Editing a minibinder against a Clostridium single-stranded DNA-binding protein

The site on this Clostridium single-stranded DNA-binding protein poses a mixed chemical problem. Its strands and loops set lysines and arginines among acidic, aromatic and aliphatic side chains, so a binder has to accommodate charge and cover nonpolar surface within the same patch.

Target sequence: MNKVDLIGRVATKIEVKESKNNKKYIRFRIAVNSFNGREETTTFLSVITWSKSTVDFLEKFVNIGDLVSVSGEIVESRYESESGEVRYYTNIQTSNINLLNKAKEKEIS

Starting binder, 83 residues: MEEVRRKVREAVEKALANPGYAAWASLDVNGRDLEIEILAAGSRYEVAIFNDDANILDEFESDREELERAARRALEKLARRLQ

Backbone model:
Amino acid sequence: MNKVDLIGRVATKIEVKESKNNKKYIRFRIAVNSFNGREETTTFLSVITWSKSTVDFLEKFVNIGDLVSVSGEIVESRYESESGEVRYYTNIQTSNINLLNKAKEKEIS
Amino acid sequence: MEEVRRKVREAVEKALANPGYAAWASLDVNGRDLEIEILAAGSRYEVAIFNDDANILDEFESDREELERAARRALEKLARRLQ
């Protein structure tokens, strides 16, 4: 089983992009707050969707600062660093995002 | 490259001023669209650089004092590889 459920706030701009294979996607960060037993921490998690309906939903209804739920799976990407080392990067791939609360519309400053 | 350096400086300044939020910038490096993200990670900062095909190109952590220099250096190295 590969399943993750998250609740967090949209931490980067929602922007539709197109891959070289002409598939639309959105990749963004969510900020998840937790308590590690000593202090509150914020973890910024990378979320990607290739689902047409989820892309359309995010584009139309979701903005930076909004509270969302994300249901998906952990996906690992392999890449080569500047020094030639093989490194791994973790994304959360989803086709199931719900808008829970709208943020107050305001510039971040 | 001057425009890239300016956008990186602005993103770093934003990250330092707003540690509860992510900072990002869209960059044009040798005709390629890249995105840099700067994220507070405790007392340090995480930097991640993506291309326009959802692929990560680099990721590292930096201290507050070295953040702008480290980000610029990473992008300069990528610019040479992307030519």

The structures and effects on binding described here come from prediction, not measurement, and are at best informed guesses. Every edit is made in the binder, and target residues are labelled as such.

1. The first round changes Trp24 to Met and Ser26 to Asn in the first strand, and Glu59 to Leu in the fourth. Trp24 lies against target Thr12, Lys13 and Ile64, Ser26 has no steady partner, and Glu59 rests on target Tyr89. The variant outperforms the starting design in silico, and all three edits are carried forward. Met24 only grazes target Glu15, Asn26 hydrogen-bonds to target Glu15 and Lys17, and Leu59 stays on Tyr89. Binder Ala22 gains a backbone hydrogen bond to target Ala11, while binder Tyr21 settles against target Ala11 and Ile64. The new polar bonds may help, but the credit cannot be divided among the edits.

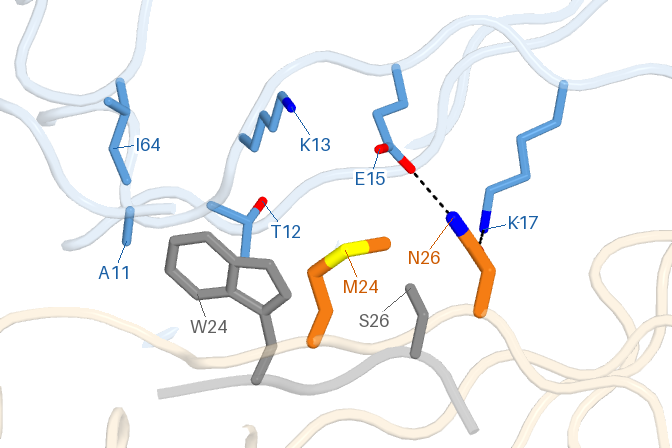
Trp24 to Met and Ser26 to Asn near target Thr12, Lys13, Glu15, Lys17 and Ile64, with old side chains gray, new ones orange and target residues blue. The close-ups each come from a single predicted structure, whose polar contacts are dashed; the discussion ignores those that don't recur across predictions.

2. Lys14 to Leu, Glu46 to Ile and Asp53 to Leu come together. Helical Lys14 touches target Ser109, Glu46 in the third strand forms a salt bridge with target Arg29, and loop residue Asp53 lies against target Lys20, hydrogen-bonding to its backbone. The predicted effect is strongly negative, so the edits are dropped. Leu14 and Ile46 find no steady partners, and Leu53 moves to target Ser19. Losing polar links to basic residues is a plausible cause.

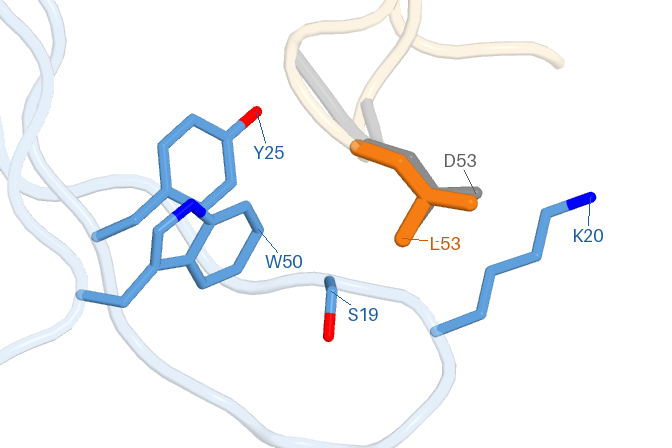
Asp53 to Leu, with target Ser19, Lys20, Tyr25 and Trp50.

3. Asn51 to Leu alters a loop residue that only brushes target Tyr25. This version ranks far lower than the best design so far and is set aside. The model cannot place it on the target with confidence. So faint a contact does not explain the loss, though Asn51 may help shape the binder's own loop.

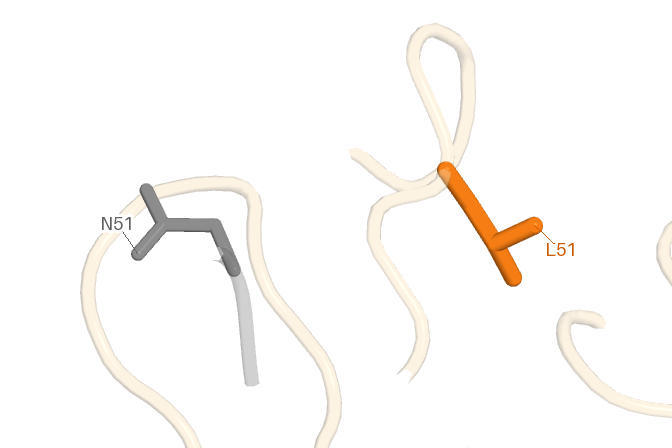
Asn51 to Leu, with the variant laid onto the earlier pose and no target residue near enough to draw.

4. Glu35 to Thr shortens a second-strand residue that forms salt bridges with target Lys17 and Arg27. The edit is predicted to be harmless but brings no gain, so Glu35 stays. Thr35 hydrogen-bonds to Lys17, and binder Arg32 no longer sits near the like charge of target Lys20. A neutral polar contact, perhaps aided by that relief, seems to be enough here.

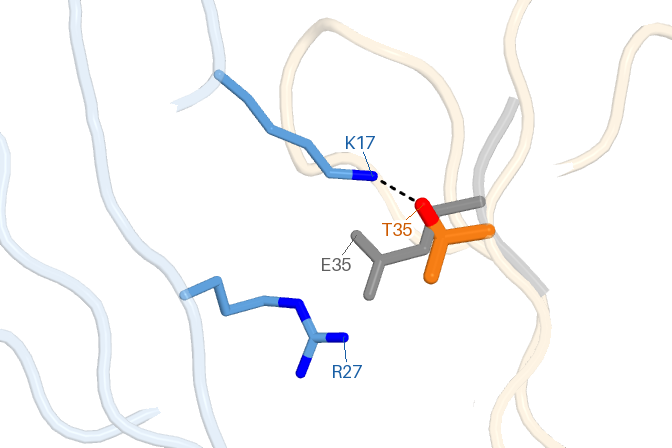
Glu35 to Thr, with target Lys17 and Arg27.

5. Leu39 to Tyr is also in the second strand, where the leucine lies against target Arg29 and Phe44. The predicted effect is positive, and this becomes the best design so far. Tyr39 keeps those contacts and adds a hydrogen bond to Arg29, although binder Glu46 loses its salt bridge to that arginine. Tyrosine probably suits the spot because it offers a flat ring for packing along with a polar group for the arginine.

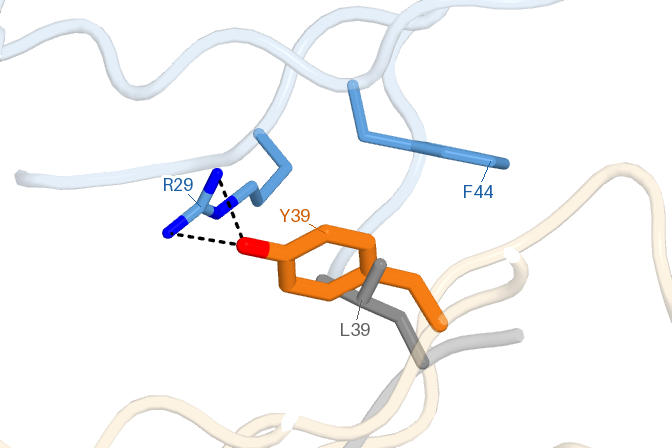
Leu39 to Tyr, with target Arg29 and Phe44.

6. Ala22 to Val enlarges a loop residue that touches target Ala11 and Arg29 and bonds backbone to backbone with Ala11. The ranking hardly moves, and alanine is retained. Val22 preserves all of this and also reaches target Thr12 and Phe44. The backbone bond, common to both versions, may matter more than extra side-chain contact.

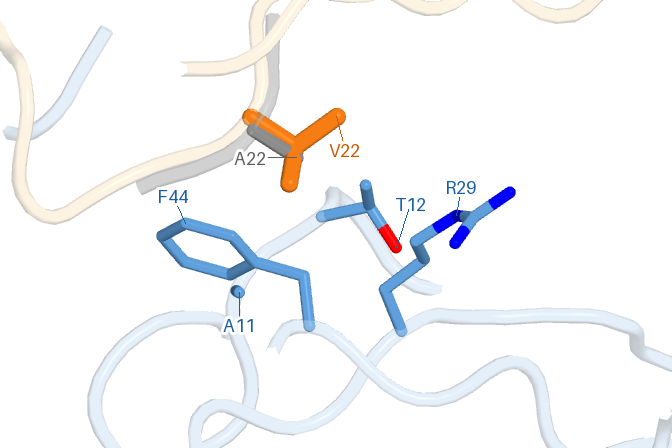
Ala22 to Val, with target Ala11, Thr12, Arg29 and Phe44.

7. Tyr21 to Phe removes the hydroxyl from a loop residue nestled against target Ala11, Ile64, Gly65 and Ile108. The two designs are about level in silico, and Tyr21 remains. Phe21 holds on to Ala11 and Ile64 alone, which suggests that the hydroxyl and the contacts with Gly65 and Ile108 are dispensable.

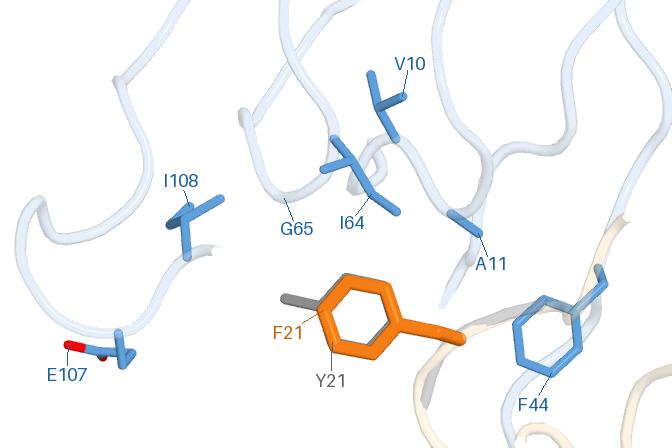
Tyr21 to Phe, with target Ala11, Ile64, Gly65 and Ile108.

8. Tyr21 to Ile puts a branched aliphatic side chain at the same patch around target Ala11 and Ile64. It underperforms in silico and is not kept. Ile21 touches only Ile64. Nonpolar character alone appears insufficient, perhaps because it takes the reach of a ring to cover Ala11 as well.

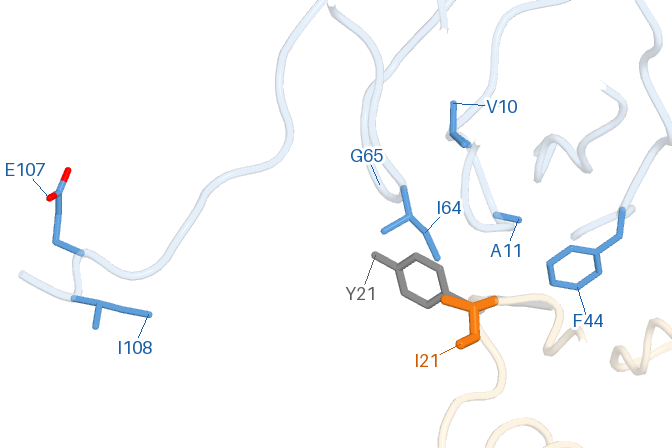
Tyr21 to Ile, with target Ala11, Ile64, Gly65 and Ile108.

9. Asp52 to Ala trims a loop residue whose backbone hydrogen-bonds to target Tyr25. The predicted effect is neutral, and the best design so far is unchanged. Ala52 makes the same bond, as might be expected of a contact that does not use the side chain.

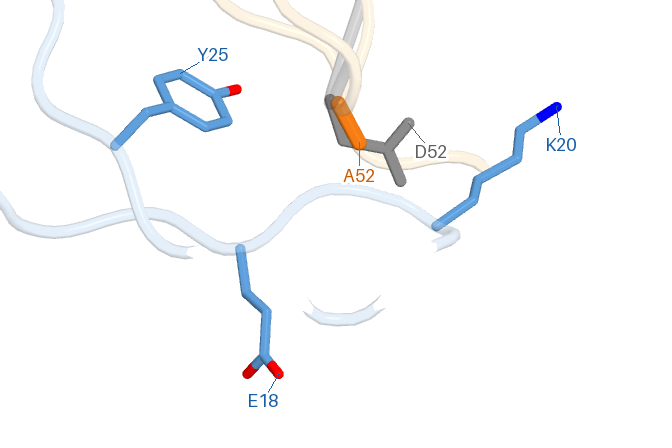
Asp52 to Ala, with target Glu18, Lys20 and Tyr25.

10. Leu16 to Ile changes a first-helix residue with no steady target contact. The variant ranks about the same and is not adopted. Ile16 is equally uninvolved, so the interface presumably has little way to sense this conservative swap.

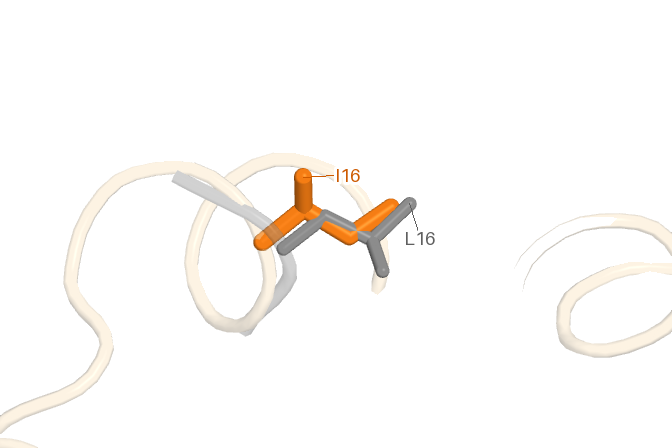
Leu16 to Ile, with no target residue within drawing distance.

11. This round combines Lys14 to Arg, Tyr21 to Ala and Leu57 to Phe. Lys14 now just grazes target Ser109, Tyr21 covers the target's Ala11 and Ile64 patch, and Leu57 in the fourth strand brushes target Tyr79 and Glu80. The set is predicted to be very harmful and is discarded. Arg14 has no steady partner, and Ala21 and Phe57 make only glancing contacts. Backbone bonds from binder Ala22 to target Ala11 and from binder Ala54 to target Tyr25 disappear. Given round 8, the missing ring is a likely contributor, though it is not isolated.

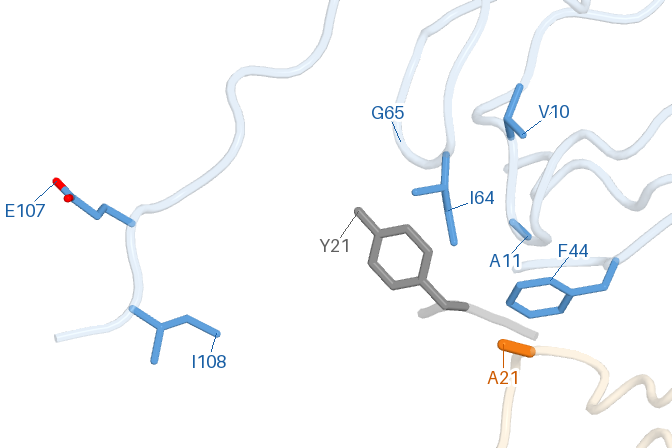
Tyr21 to Ala, with target Ala11, Phe44, Ile64 and Ile108.

12. Gly20 to Glu, Tyr39 to Leu and Glu46 to Asp are made together. Gly20, in a loop, skims target Ala31 and Phe44, Tyr39 engages target Arg29 and Phe44, and Glu46 now lacks a steady partner. The result ranks far lower, and none of the edits is kept. Leu39 retains only Phe44, Glu20 grazes the same ring, and Asp46 finds nothing. Undoing round 5 probably explains part of the loss, and replacing a flexible glycine may add to it.

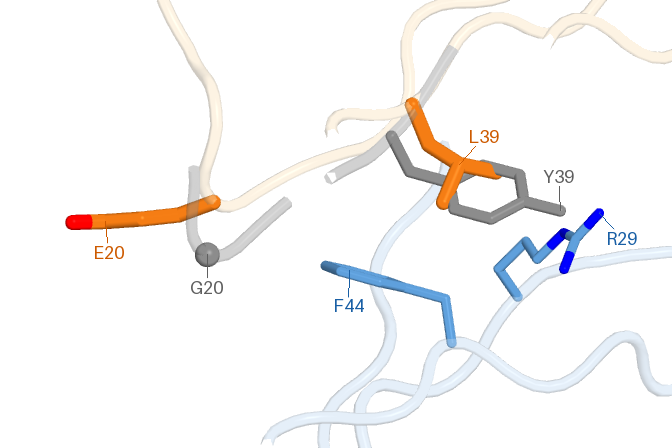
Tyr39 to Leu and Gly20 to Glu, with target Arg29 and Phe44.

13. Glu35 to Tyr, Ala40 to Lys and Leu57 to Ala all fall in strands. Glu35 pairs with target Lys17 and Arg27, Ala40 lightly touches target Phe44, and Leu57 brushes target Tyr79 and Glu80. In silico the variant underperforms by a wide margin and is dropped. Tyr35 lies along Lys17 and Arg27 without salt bridges, Lys40 has no steady contact, and the Ala57 backbone bonds to Tyr79. Binder Glu37 loses its salt bridge to Arg27, and binder Ala22 its backbone bond to target Ala11. Since Thr35 is tolerated, added bulk or the other edits are likelier causes than the lost charge at 35 alone.

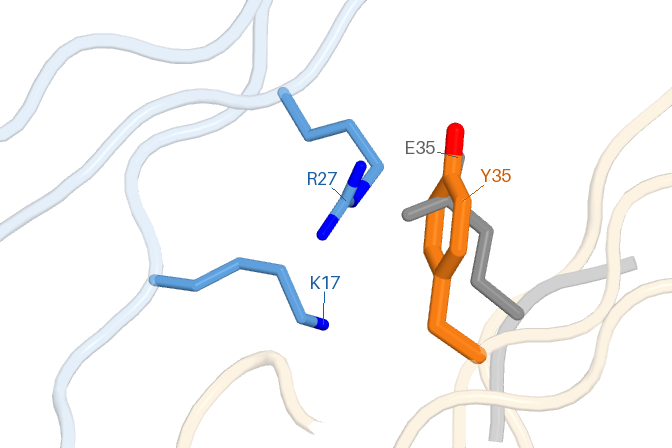
Glu35 to Tyr, with target Lys17 and Arg27.

14. Next come Met24 to Arg, Glu37 to Tyr and Ala40 to Ile. Met24 grazes target Thr12 and Glu15, Glu37 in the second strand forms salt bridges with target Arg27 and Arg29, and Ala40 skims target Phe44. The predicted effect is sharply negative, and the best design so far stands. No reliable placement emerges, so new contacts cannot be read. Removing the acid between the arginines is a reasonable suspect, but any of the edits could contribute.

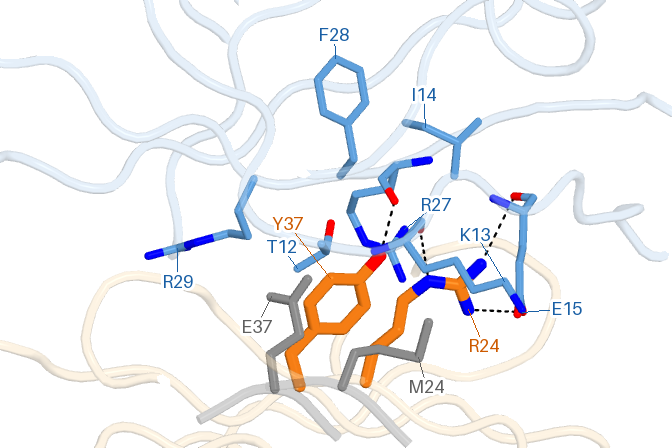
Glu37 to Tyr and Met24 to Arg, with target Thr12, Glu15, Arg27 and Arg29.

15. Tyr21 to Asn replaces the ring over target Ala11, Ile64, Gly65 and Ile108 with a small amide. The variant ranks lower, so tyrosine stays. Asn21 hydrogen-bonds to the Ala11 backbone and touches target Phe44, but leaves Ile64. Binder Ala22 loses its own bond to Ala11, and binder Tyr39 lets go of target Arg29. The ring seems to help hold neighboring contacts in position.

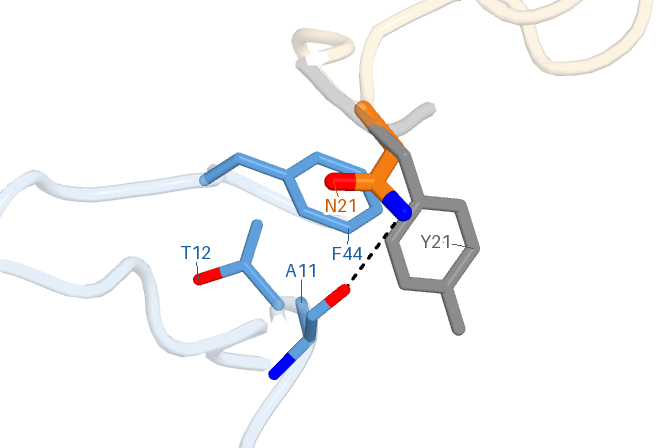
Tyr21 to Asn, with the old binder laid onto the new pose beside target Ala11, Thr12 and Phe44.

16. Glu37 to Arg reverses the charge of the residue that bridges target Arg27 and Arg29. This single edit is predicted to be severely harmful and is rejected. The model finds no convincing arrangement of the complex. Attraction presumably gives way to repulsion, and together with round 14 this points to a need for an acid here.

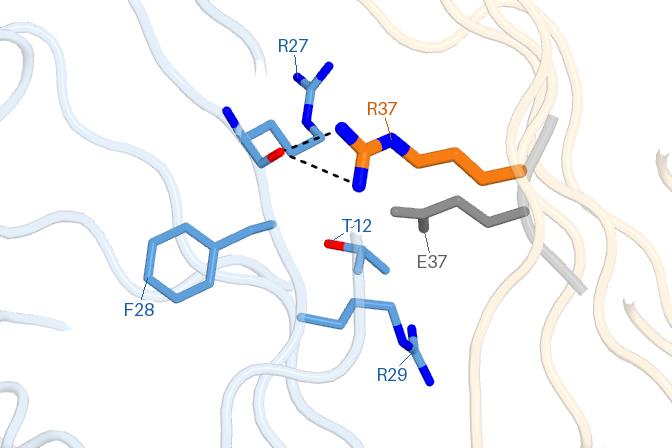
Glu37 to Arg, with target Thr12, Arg27, Phe28 and Arg29.

17. Asp52 to Glu, Asp53 to Val and Leu59 to Arg form one round. Asp52 bonds through its backbone to target Tyr25, Asp53 holds target Lys20, and Leu59 rests on target Tyr89. The combination falls far lower in the ranking and is not carried forward. Glu52 and Arg59 keep their predecessors' contacts, but Val53 only skims target Ser19, Tyr25 and Trp50, and binder Ala54 loses its backbone bond to Tyr25. As in round 2, the lost link to Lys20 may matter, though neither round tests it alone.

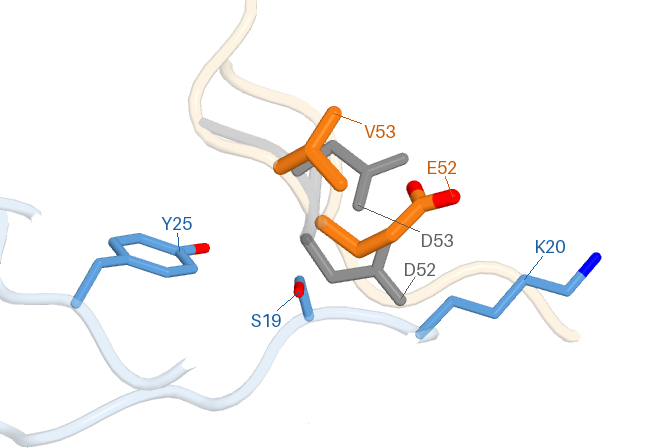
Asp52 to Glu and Asp53 to Val, with target Ser19, Lys20 and Tyr25.

18. Asn26 to Phe exchanges the amide that hydrogen-bonds to target Glu15 and Lys17 for a nonpolar ring. The variant badly underperforms in silico, and Asn26 is retained. Phe26 lies against the same residues without bonding to them. It probably covers charged groups while offering no polar partner, which supports a role for Asn26 in round 1.

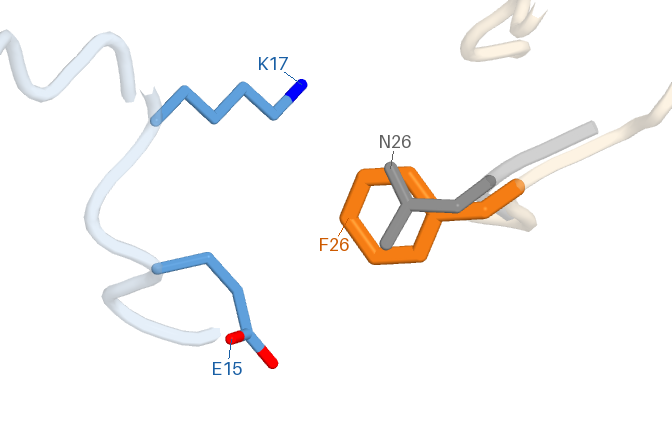
Asn26 to Phe, with target Glu15 and Lys17.

19. Tyr21 to Ala is paired with Asp53 to Gly and Asp58 to Ile. Tyr21 covers the target's Ala11 and Ile64 patch, Asp53 bonds to the backbone of target Lys20, and Asp58 in the fourth strand grazes target Tyr79. The predicted effect is heavily negative, and the edits are dropped. The complex cannot be modelled with confidence. Weakening two separate loop contacts at once could account for this, but their shares are unknown.

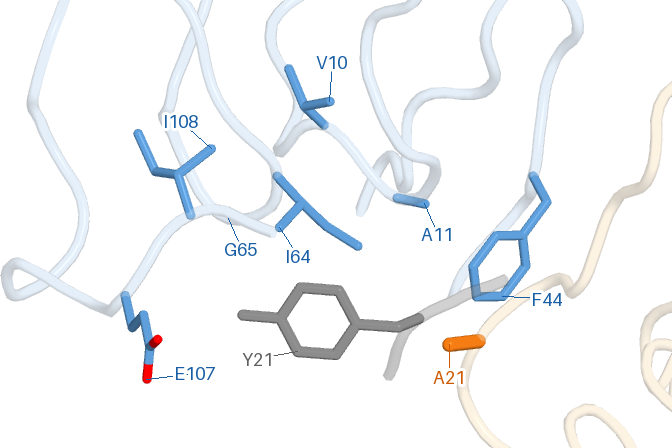
Tyr21 to Ala, with target Ala11, Ile64, Gly65 and Ile108.

The best design overall is the one from round 5, carrying Trp24 to Met, Ser26 to Asn, Leu39 to Tyr and Glu59 to Leu. It ranks far higher than the starting design, and its interface is predicted with confidence.

Final binder: MEEVRRKVREAVEKALANPGYAAMANLDVNGRDLEIEIYAAGSRYEVAIFNDDANILDLFESDREELERAARRALEKLARRLQ

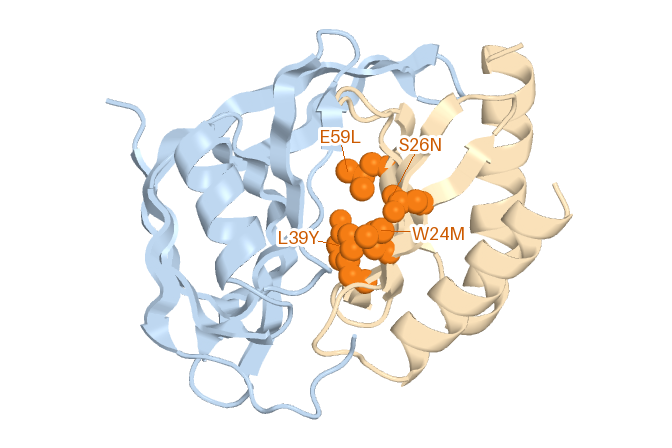
The whole final complex, with the target pale blue, the binder pale orange and side chains that differ from the start as orange spheres.

Against this target, the predictions favor polar partners for the charged residues on its strands and aromatic rings for the nonpolar surface nearby. On the binder, that means an acid at 37 facing target Arg27 and Arg29, a hydrogen-bonding side chain such as Asn at 26 for target Glu15 and Lys17, Tyr at 39 against target Arg29 and Phe44, and Tyr or Phe at 21 over target Ala11 and Ile64. They also favor keeping Asn51, for reasons the contacts leave unclear, and more tentatively Asp53 beside target Lys20.

Backbone bonds from binder 22 to target Ala11, and from binder 52 and 54 to target Tyr25, complete the modelled interface, along with binder Phe50, Ile56 and Leu59 around target Tyr89, whose separate contributions are untested. There is room for Val at 22, Thr at 35 or Ala at 52, each tried singly and without predicted gain. The changes to avoid are a positive charge at 37, a bulky nonpolar side chain at 26, leucine at 51 and loss of the ring at 21.